Target, a sulfurtransferase TusA family protein from unclassified Mesorhizobium (possibly one domain of it): MAGGTAVYDLKGLNCPLPVLKAKKRLARMQPGSRLWLETTDPLAVIDIPAFCSDAGHQLIETAAVSGGHRFLVERGGTI
Starting antibody Fv, heavy chain then light chain: VH: EVQLVESGGGLVQPGGSLRLSCAASGFTLSKYLMHWVRQAPGKGLEWVASIVNRVGITSYADSVKGRFTISADTSKNTAYLQMNSLRAEDTAVYYCARINSRYRLQSGDSGSGYWGQGTLVTVSS VL: DIQMTQSPSSLSASVGDRVTITCRASQSDERLEVAWYQQKPGKAPKLLIYSTDNLESGVPSRFSGSRSGTDFTLTISSLQPEDFATYYCQQLDVNLSWTFGQGTKVELK

The predicted pose of the binder on its target:
Amino acid sequence: MAGGTAVYDLKGLNCPLPVLKAKKRLARMQPGSRLWLETTDPLAVIDIPAFCSDAGHQLIETAAVSGGHRFLVERGGTI
Amino acid sequence: EVQLVESGGGLVQPGGSLRLSCAASGFTLSKYLMHWVRQAPGKGLEWVASIVNRVGITSYADSVKGRFTISADTSKNTAYLQMNSLRAEDTAVYYCARINSRYRLQSGDSGSGYWGQGTLVTVSS
Amino acid sequence: DIQMTQSPSSLSASVGDRVTITCRASQSDERLEVAWYQQKPGKAPKLLIYSTDNLESGVPSRFSGSRSGTDFTLTISSLQPEDFATYYCQQLDVNLSWTFGQGTKVELK
């Protein structure tokens, strides 16, 4: 668990499931709040950034981790 | 219409350098996983390098690490492969390619995979 | 790194035959996905199957992909004259590293 920022565990899921689950979770968060997404599907490095752009969320950070990637996403202000 | 056009191939001596270009049209290159794949005459396909420019991730085959650099220029919608310290075994047709996005396909977006027609690099004394 | 061992390296077949090409992954990973490509001489590869069993747009339905354990299979249900070509499997590693099988040449008997 990252201290202070919630982590949403999406490991073991193949696209598009990480995006669909992240979409639902982010929709119920306050604008400006942040969430780590943890994934293992290599295609997440395409799909998560595309989702953020489409939905108006800001992708703050992308990092390689053991067995996958994690993405720090800031919930956009538009509903 | 999606298109990828490679250029910059040619004849070069061992130890030399070349820069290949992959000009993209019909999509925003930086949003996709782009790669270079090569094929030596009469041989199979060999992956060389990949980039997701939007998130700053690159990856290289062991055979080219430290010699080749993949990059992209968003203002020109173009990917590049800088090849240094070229060897005879680097002789091949070099293709650039775009991978399908599964999310965009599920949402009705045209995320089909595409390949360019290739550019020939010959490394010979 | 995962190695993909493709078999056979070549085969001879007649129009109308059912053709099966296999790629075996060196490691068991439930999340592993494979793409299949067709290549004709002097041409760029053409994507046929993505994510193991999904048919690319515009590809005839006689092409299909499947998986059993570490074995990934491309099947052509009834070979057509335009299907004589070389076929490659390809996988994408989580570290964005790629591996191609060595190819299977399908020739007219």

TusA-family proteins are small sulfur carriers that work through a conserved cysteine. The antibody was placed over a face of the target built from the loop at Gly12 to Cys15, the start of the helix that follows it, and a second helical stretch running from Pro42 to Asp54. Much of this face is apolar, with Pro42, Leu43, Val45, Ile46, Pro49 and Ala50 exposed, but Asp41, Asp47 and Asp54 give it a distinctly acidic character.

In the starting model, heavy-chain Leu33 lay against target Ile46, and heavy Arg54, Val55 and Ile57 covered Pro49, Thr62 and Val45. The long third heavy-chain loop supplied Ser101, Arg102, Tyr103, Arg104 and Gln106, which met the helices and their aspartates. The light chain reached the Gly12 to Asn14 loop and Thr40 through Arg31 and Glu33, and the apolar helix through Leu92 and Leu96. Antibody residues are numbered sequentially along each chain.

Structures and effects alike came from computational prediction; nobody measured binding. Each variant below was compared with the best design to that point, called the template.

The first variant carried the light-chain substitution L96T. Leu96, in the third light-chain loop, packed against target Val45. Per the run, L96T appeared to compromise predicted binding, and the template stayed as it was. The model gave no dependable placement for the variant, so its contacts could not be read. A likely reason is that threonine, smaller and more polar, was a poorer partner for valine.

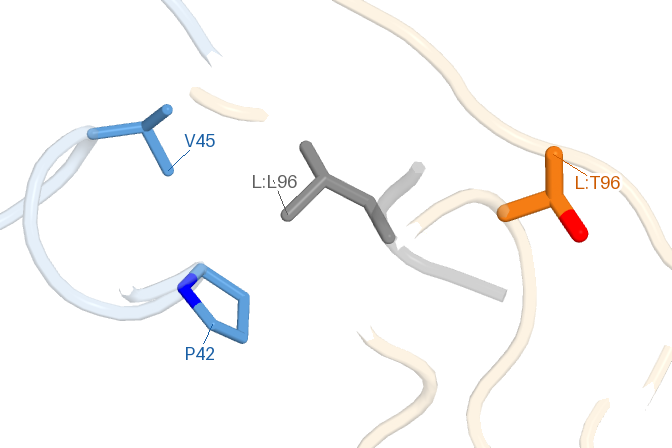
Light L96T near target Pro42 and Val45, with the old side chain in gray, the new one in orange and the target in blue, the variant being laid onto the earlier pose. Here and below, any dashes link polar atoms that lie close in one sampled model; the description keeps to bonds found in a majority of the models.

Light-chain R31N came next. Arg31, in the first light-chain loop, packed on target Gly12 and hydrogen-bonded to Thr40. The binder was altered by this substitution, and its predicted grip on the target was thereby loosened; the template was retained. Again no reliable pose emerged. Asparagine is much shorter than arginine and may not have spanned the same distance.

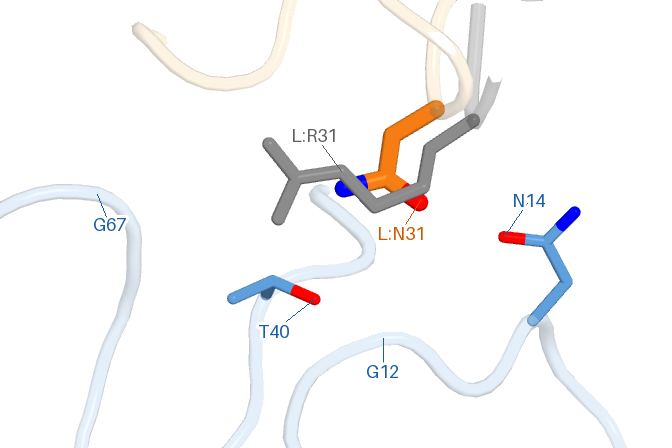
Light R31N, laid onto the earlier pose, with target Gly12, Asn14, Thr40 and Gly67.

Heavy-chain S107L altered a residue in the third heavy-chain loop that had no steady contact with the target. The S107L variant was predicted to gain affinity, and it became the template. Leu107 made no steady target contact either. Elsewhere, heavy Ser101 now packed on Ile46 and Asp47 but lost its hydrogen bond to Asp47, heavy Tyr103 gave up packing on Asp47 and Ala50, and light Glu33 came near the like-charged Asp41. This mixed balance does not explain the gain, which may have arisen within the loop itself.

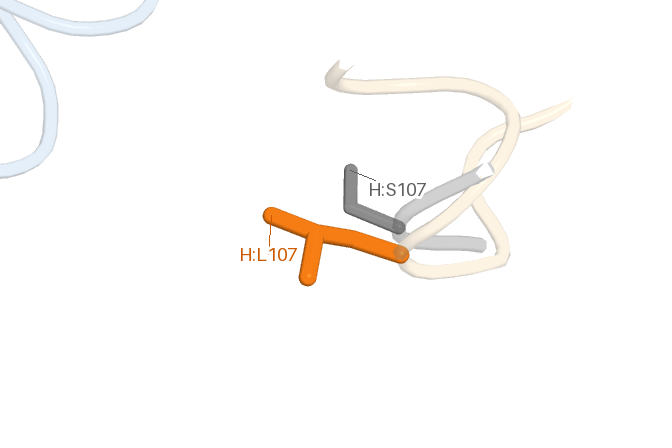
Heavy S107L, with no target residue close enough to be drawn.

Light R31Q returned to the first light-chain loop. In the new template, Arg31 packed on Thr40 and hydrogen-bonded to its backbone. When R31Q was modeled, the complex with the target was stabilized by the prediction, and the substitution was carried forward. Gln31 packed on Gly12, Asn14 and Thr40; its side chain hydrogen-bonded to Asn14, Thr40 and the backbone of Leu13, and its own backbone bonded to Asn14. Heavy Ser101 regained its hydrogen bond to Asp47, while a heavy Lys31 bond to Ser53 was lost. Glutamine's neutral, polar side chain probably suited this polar loop well.

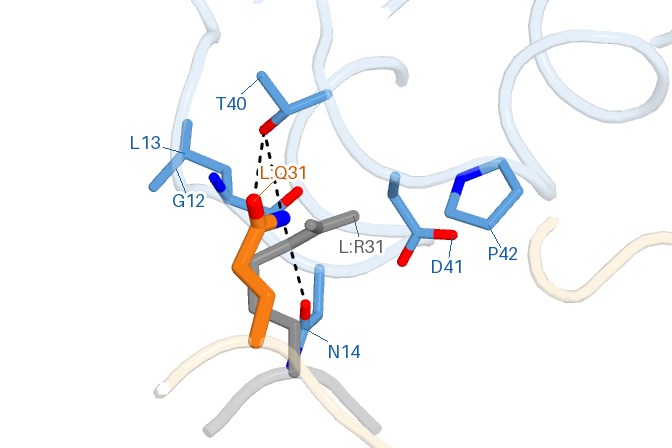
Light R31Q with target Gly12, Leu13, Asn14, Thr40, Asp41 and Pro42.

In heavy Q106E, a neutral side chain of the third heavy-chain loop was exchanged for an acidic one of similar size. Gln106 had packed on target Leu20. Per the run, Q106E appeared to compromise predicted binding severely, and the template was kept. No trustworthy pose was obtained. The added negative charge was probably unwelcome beside an apolar residue on a generally acidic face.

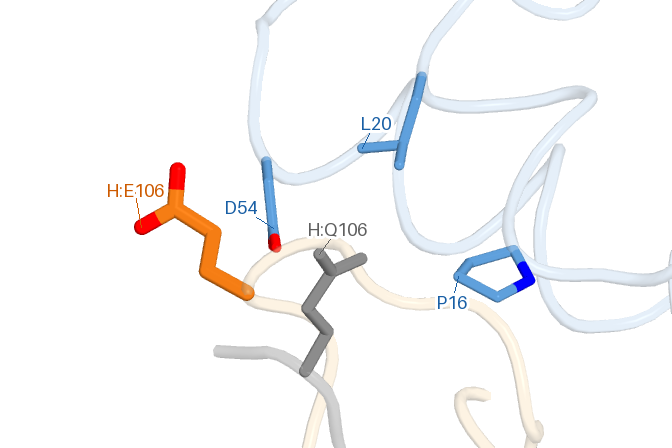
Heavy Q106E, laid onto the earlier pose, with target Pro16, Leu20 and Asp54.

Heavy G113V lay further along the same loop, where Gly113 touched nothing on the target. The binder was altered by G113V, and its predicted grip was thereby tightened; the variant became the template. Val113 made no steady target contact, and no other contact was seen to change. Valine restricts a backbone more than glycine does, so a better-ordered loop is a possible explanation, though the contacts cannot confirm it.

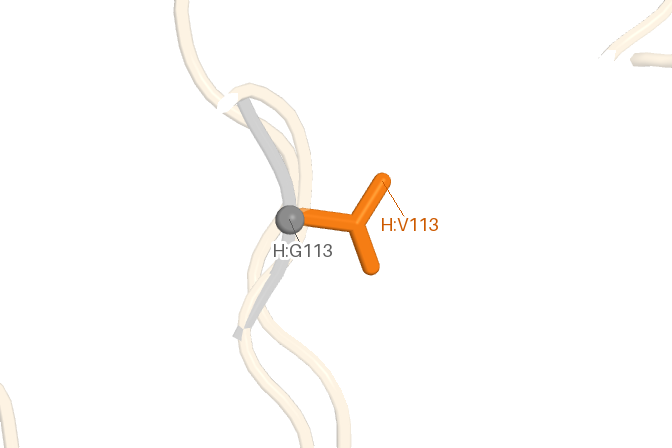
Heavy G113V, with no target residue close enough to be drawn.

Light E33L removed a charge from the first light-chain loop. Glu33 hydrogen-bonded to and packed on target Asn14, but also sat near Asp41, another acid. The E33L variant kept its predicted affinity, ranking about level with the template, which was not replaced. Leu33 packed on Pro42 instead. Light Gln31 lost its contact with Gly12 and its bond to the Leu13 backbone, and heavy Ile99 took over from heavy Val52 in packing on Ile46. The loss of the polar contact was perhaps offset by relief from the neighboring acid and by the new apolar one.

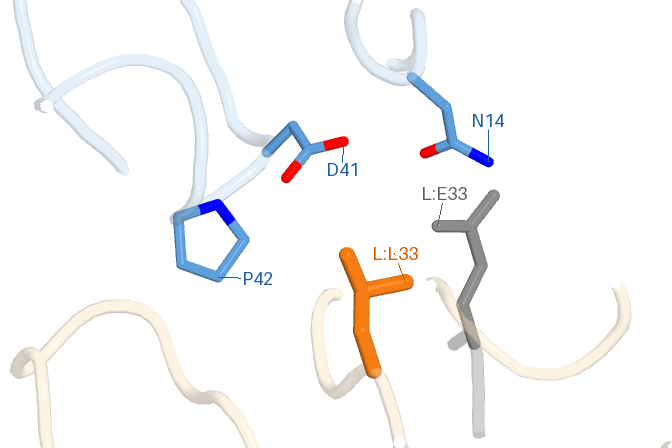
Light E33L with target Asn14, Asp41 and Pro42.

Heavy V52Y placed a large aromatic residue in the second heavy-chain loop, where Val52 had packed on target Ile46. When V52Y was modeled, the complex was strongly destabilized by the prediction, and the template stood. Tyr52 did form contacts of its own, packing on Ile46 and Pro49 and hydrogen-bonding to the Ile46 backbone. Yet heavy Ile57 lost Val45, Ser101 lost its bond to Asp47, and Tyr103 lost its packing there. The larger ring probably displaced its neighbors.

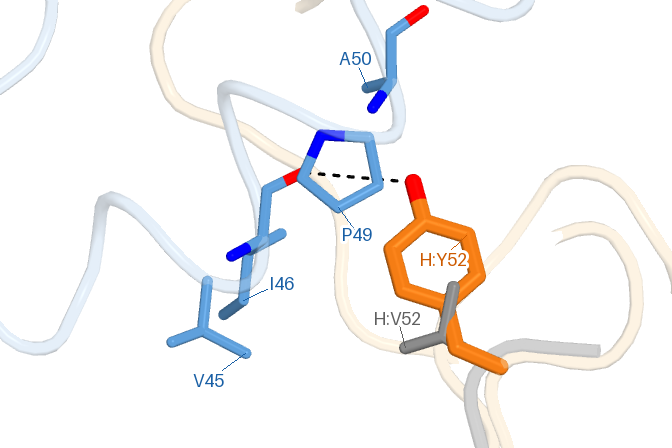
Heavy V52Y with target Val45, Ile46, Pro49 and Ala50, the old binder being laid onto the new pose.

Heavy S101M addressed a small residue that packed on target Ile46 and Asp47 and hydrogen-bonded to Asp47. Per the run, S101M appeared to compromise predicted binding severely, leaving the template in place. The variant's position at the interface could not be assigned with confidence. Methionine is larger and cannot replace the serine's hydrogen bond to the aspartate, which may account for the loss.

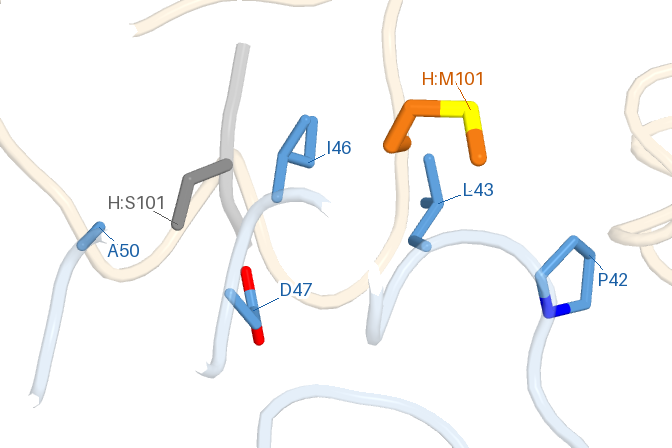
Heavy S101M, laid onto the earlier pose, with target Pro42, Leu43, Ile46, Asp47 and Ala50.

Light E33D kept the charge at position 33 but shortened the side chain; Glu33 still held Asn14 and lay near Asp41 in the template. The binder was altered by E33D, but its predicted grip was kept about as it was, and the template did not change. Asp33 had no steady target contact, and the backbone bond from light Gln31 to Asn14 disappeared. Taken with E33L, this suggests that the glutamate's contacts contributed little net benefit.

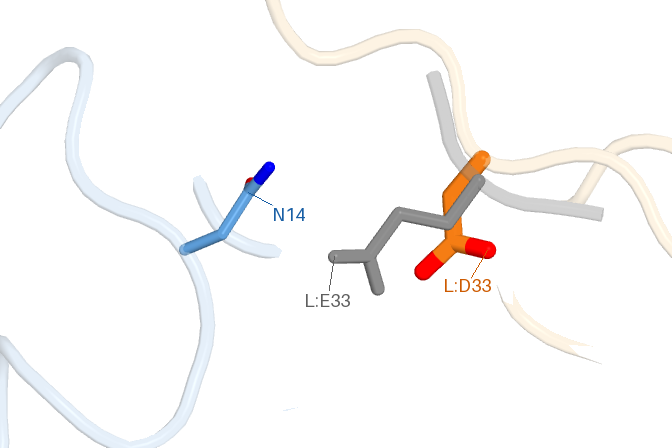
Light E33D with target Asn14.

Heavy L33E put an acid in the first heavy-chain loop, where Leu33 packed on target Ile46. The L33E variant lost much of its predicted affinity, and the template was retained. No pose could be relied upon. A charged side chain is a poor replacement for leucine against an isoleucine, and this is the likely reason.

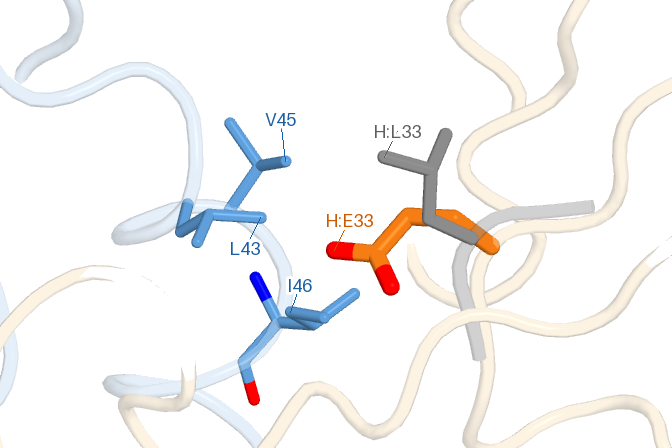
Heavy L33E, laid onto the earlier pose, with target Leu43, Val45 and Ile46.

Heavy R102V shortened a residue whose side chain packed on target Cys15, Pro16 and Leu43, and whose backbone hydrogen-bonded to Asp47. When R102V was modeled, the complex was destabilized by the prediction, and the template remained. Val102 kept only Cys15. Heavy Gln106 moved onto Pro16, but light Gln31 lost its backbone bond to Asn14. Valine was probably too short to cover the arginine's area.

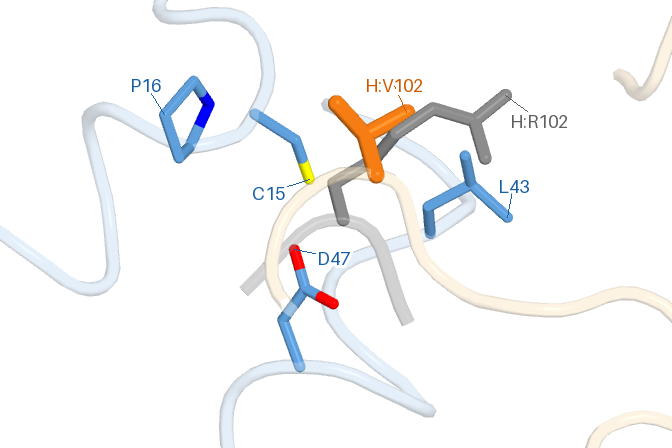
Heavy R102V with target Cys15, Pro16, Leu43 and Asp47.

Light L92W enlarged an apolar residue of the third light-chain loop that packed on target Pro42 and Leu43. Per the run, L92W appeared to compromise predicted binding, and the template was unchanged. Trp92 packed on the same two residues, so the contacts do not explain the result.

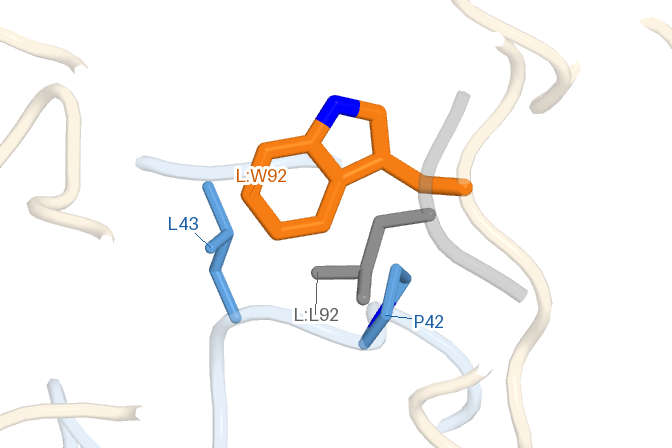
Light L92W with target Pro42 and Leu43.

Heavy S101F revisited the serine that touched target Ile46 and Asp47 and hydrogen-bonded to the latter. The binder was altered by S101F, and its predicted grip was thereby greatly loosened; the template was kept. The model did not settle on a placement. As with methionine, a bulky apolar side chain was probably unsuited to a place where serine could bond to an aspartate.

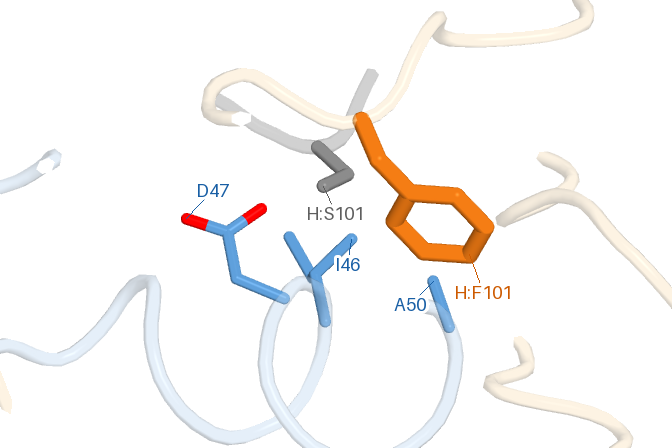
Heavy S101F with target Ile46, Asp47 and Ala50.

Heavy L107Y changed the leucine introduced earlier, which by now made only marginal contact with target Asp54. The L107Y variant lost much of its predicted affinity, and the leucine was retained. Tyr107 had no steady target contact. Losing so slight a touch hardly accounts for so large an effect, and the cause remains unclear.

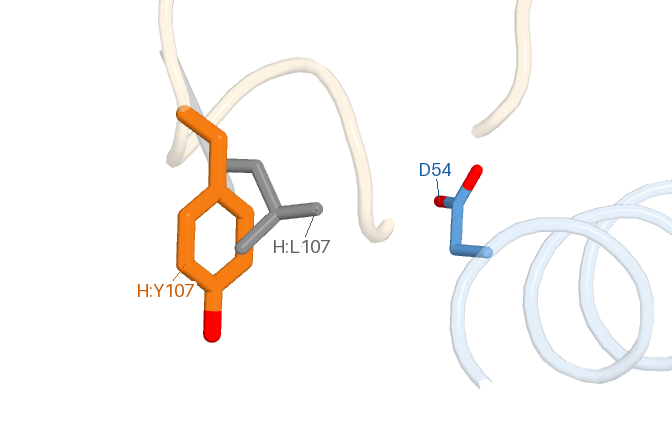
Heavy L107Y with target Asp54.

Light S97R introduced a positive charge in the third light-chain loop, at a serine without steady target contact. When S97R was modeled, the complex was stabilized by the prediction, and the variant became the template. Arg97 itself met nothing on the target, but heavy Arg102 gained a hydrogen bond to the backbone of Cys15. How the distant substitution led to this bond is not evident.

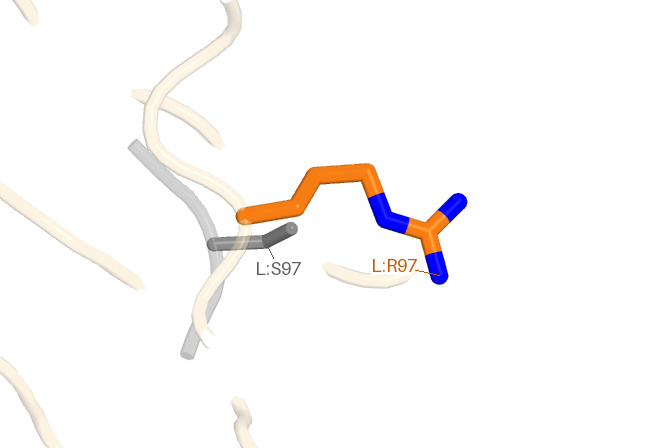
Light S97R, with no target residue close enough to be drawn.

The best design overall therefore combined heavy S107L and G113V with light R31Q and S97R, and was predicted to be far better than the starting antibody.

Final antibody, heavy chain then light chain: VH: EVQLVESGGGLVQPGGSLRLSCAASGFTLSKYLMHWVRQAPGKGLEWVASIVNRVGITSYADSVKGRFTISADTSKNTAYLQMNSLRAEDTAVYYCARINSRYRLQLGDSGSVYWGQGTLVTVSS VL: DIQMTQSPSSLSASVGDRVTITCRASQSDEQLEVAWYQQKPGKAPKLLIYSTDNLESGVPSRFSGSRSGTDFTLTISSLQPEDFATYYCQQLDVNLRWTFGQGTKVELK

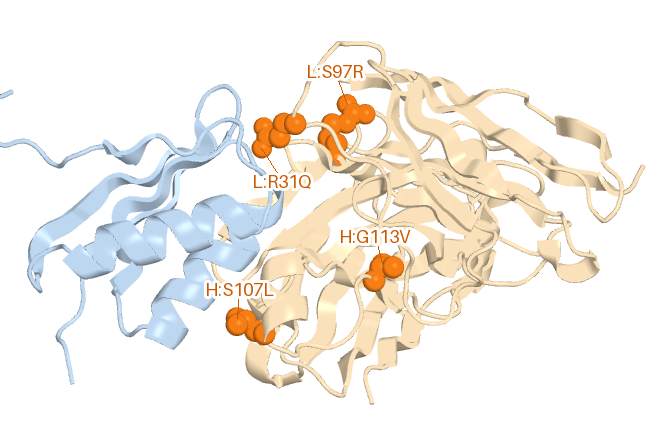
The whole final complex, with the target in pale blue, the antibody in pale orange and the side chains that differ from the start as orange spheres.

What the predictions favored was a close apolar fit, edged by neutral polar contacts. Against Val45, Ile46 and Pro49, the heavy chain did best with Leu33 and Val52: an acid at the first and a large aromatic at the second were both strongly disfavored. On the light chain, Leu92 and Leu96 served the Pro42 to Val45 stretch better than tryptophan and threonine respectively. Heavy Ser101 appeared to need to stay small and able to hydrogen-bond to Asp47, since both methionine and phenylalanine fared far worse. Heavy Arg102 used its length over Cys15, and heavy Tyr103 remained in contact with Pro16, Val19, Asp47 and Phe51, although no variant tested the tyrosine.

At the Gly12 to Thr40 edge, light position 31 favored glutamine, long, polar and uncharged, over arginine, while asparagine was worse than arginine in the starting background. Light position 33 was tolerant, accepting glutamate, aspartate or leucine about equally. A new acid was costly at heavy positions 33 and 106, so adding negative charge to this acidic, partly apolar face is best avoided. Finally, three of the four retained substitutions, at heavy 107 and 113 and light 97, made no steady contact with the target themselves. Residues behind the interface thus merit attention, though the reasons for their predicted benefit remain uncertain.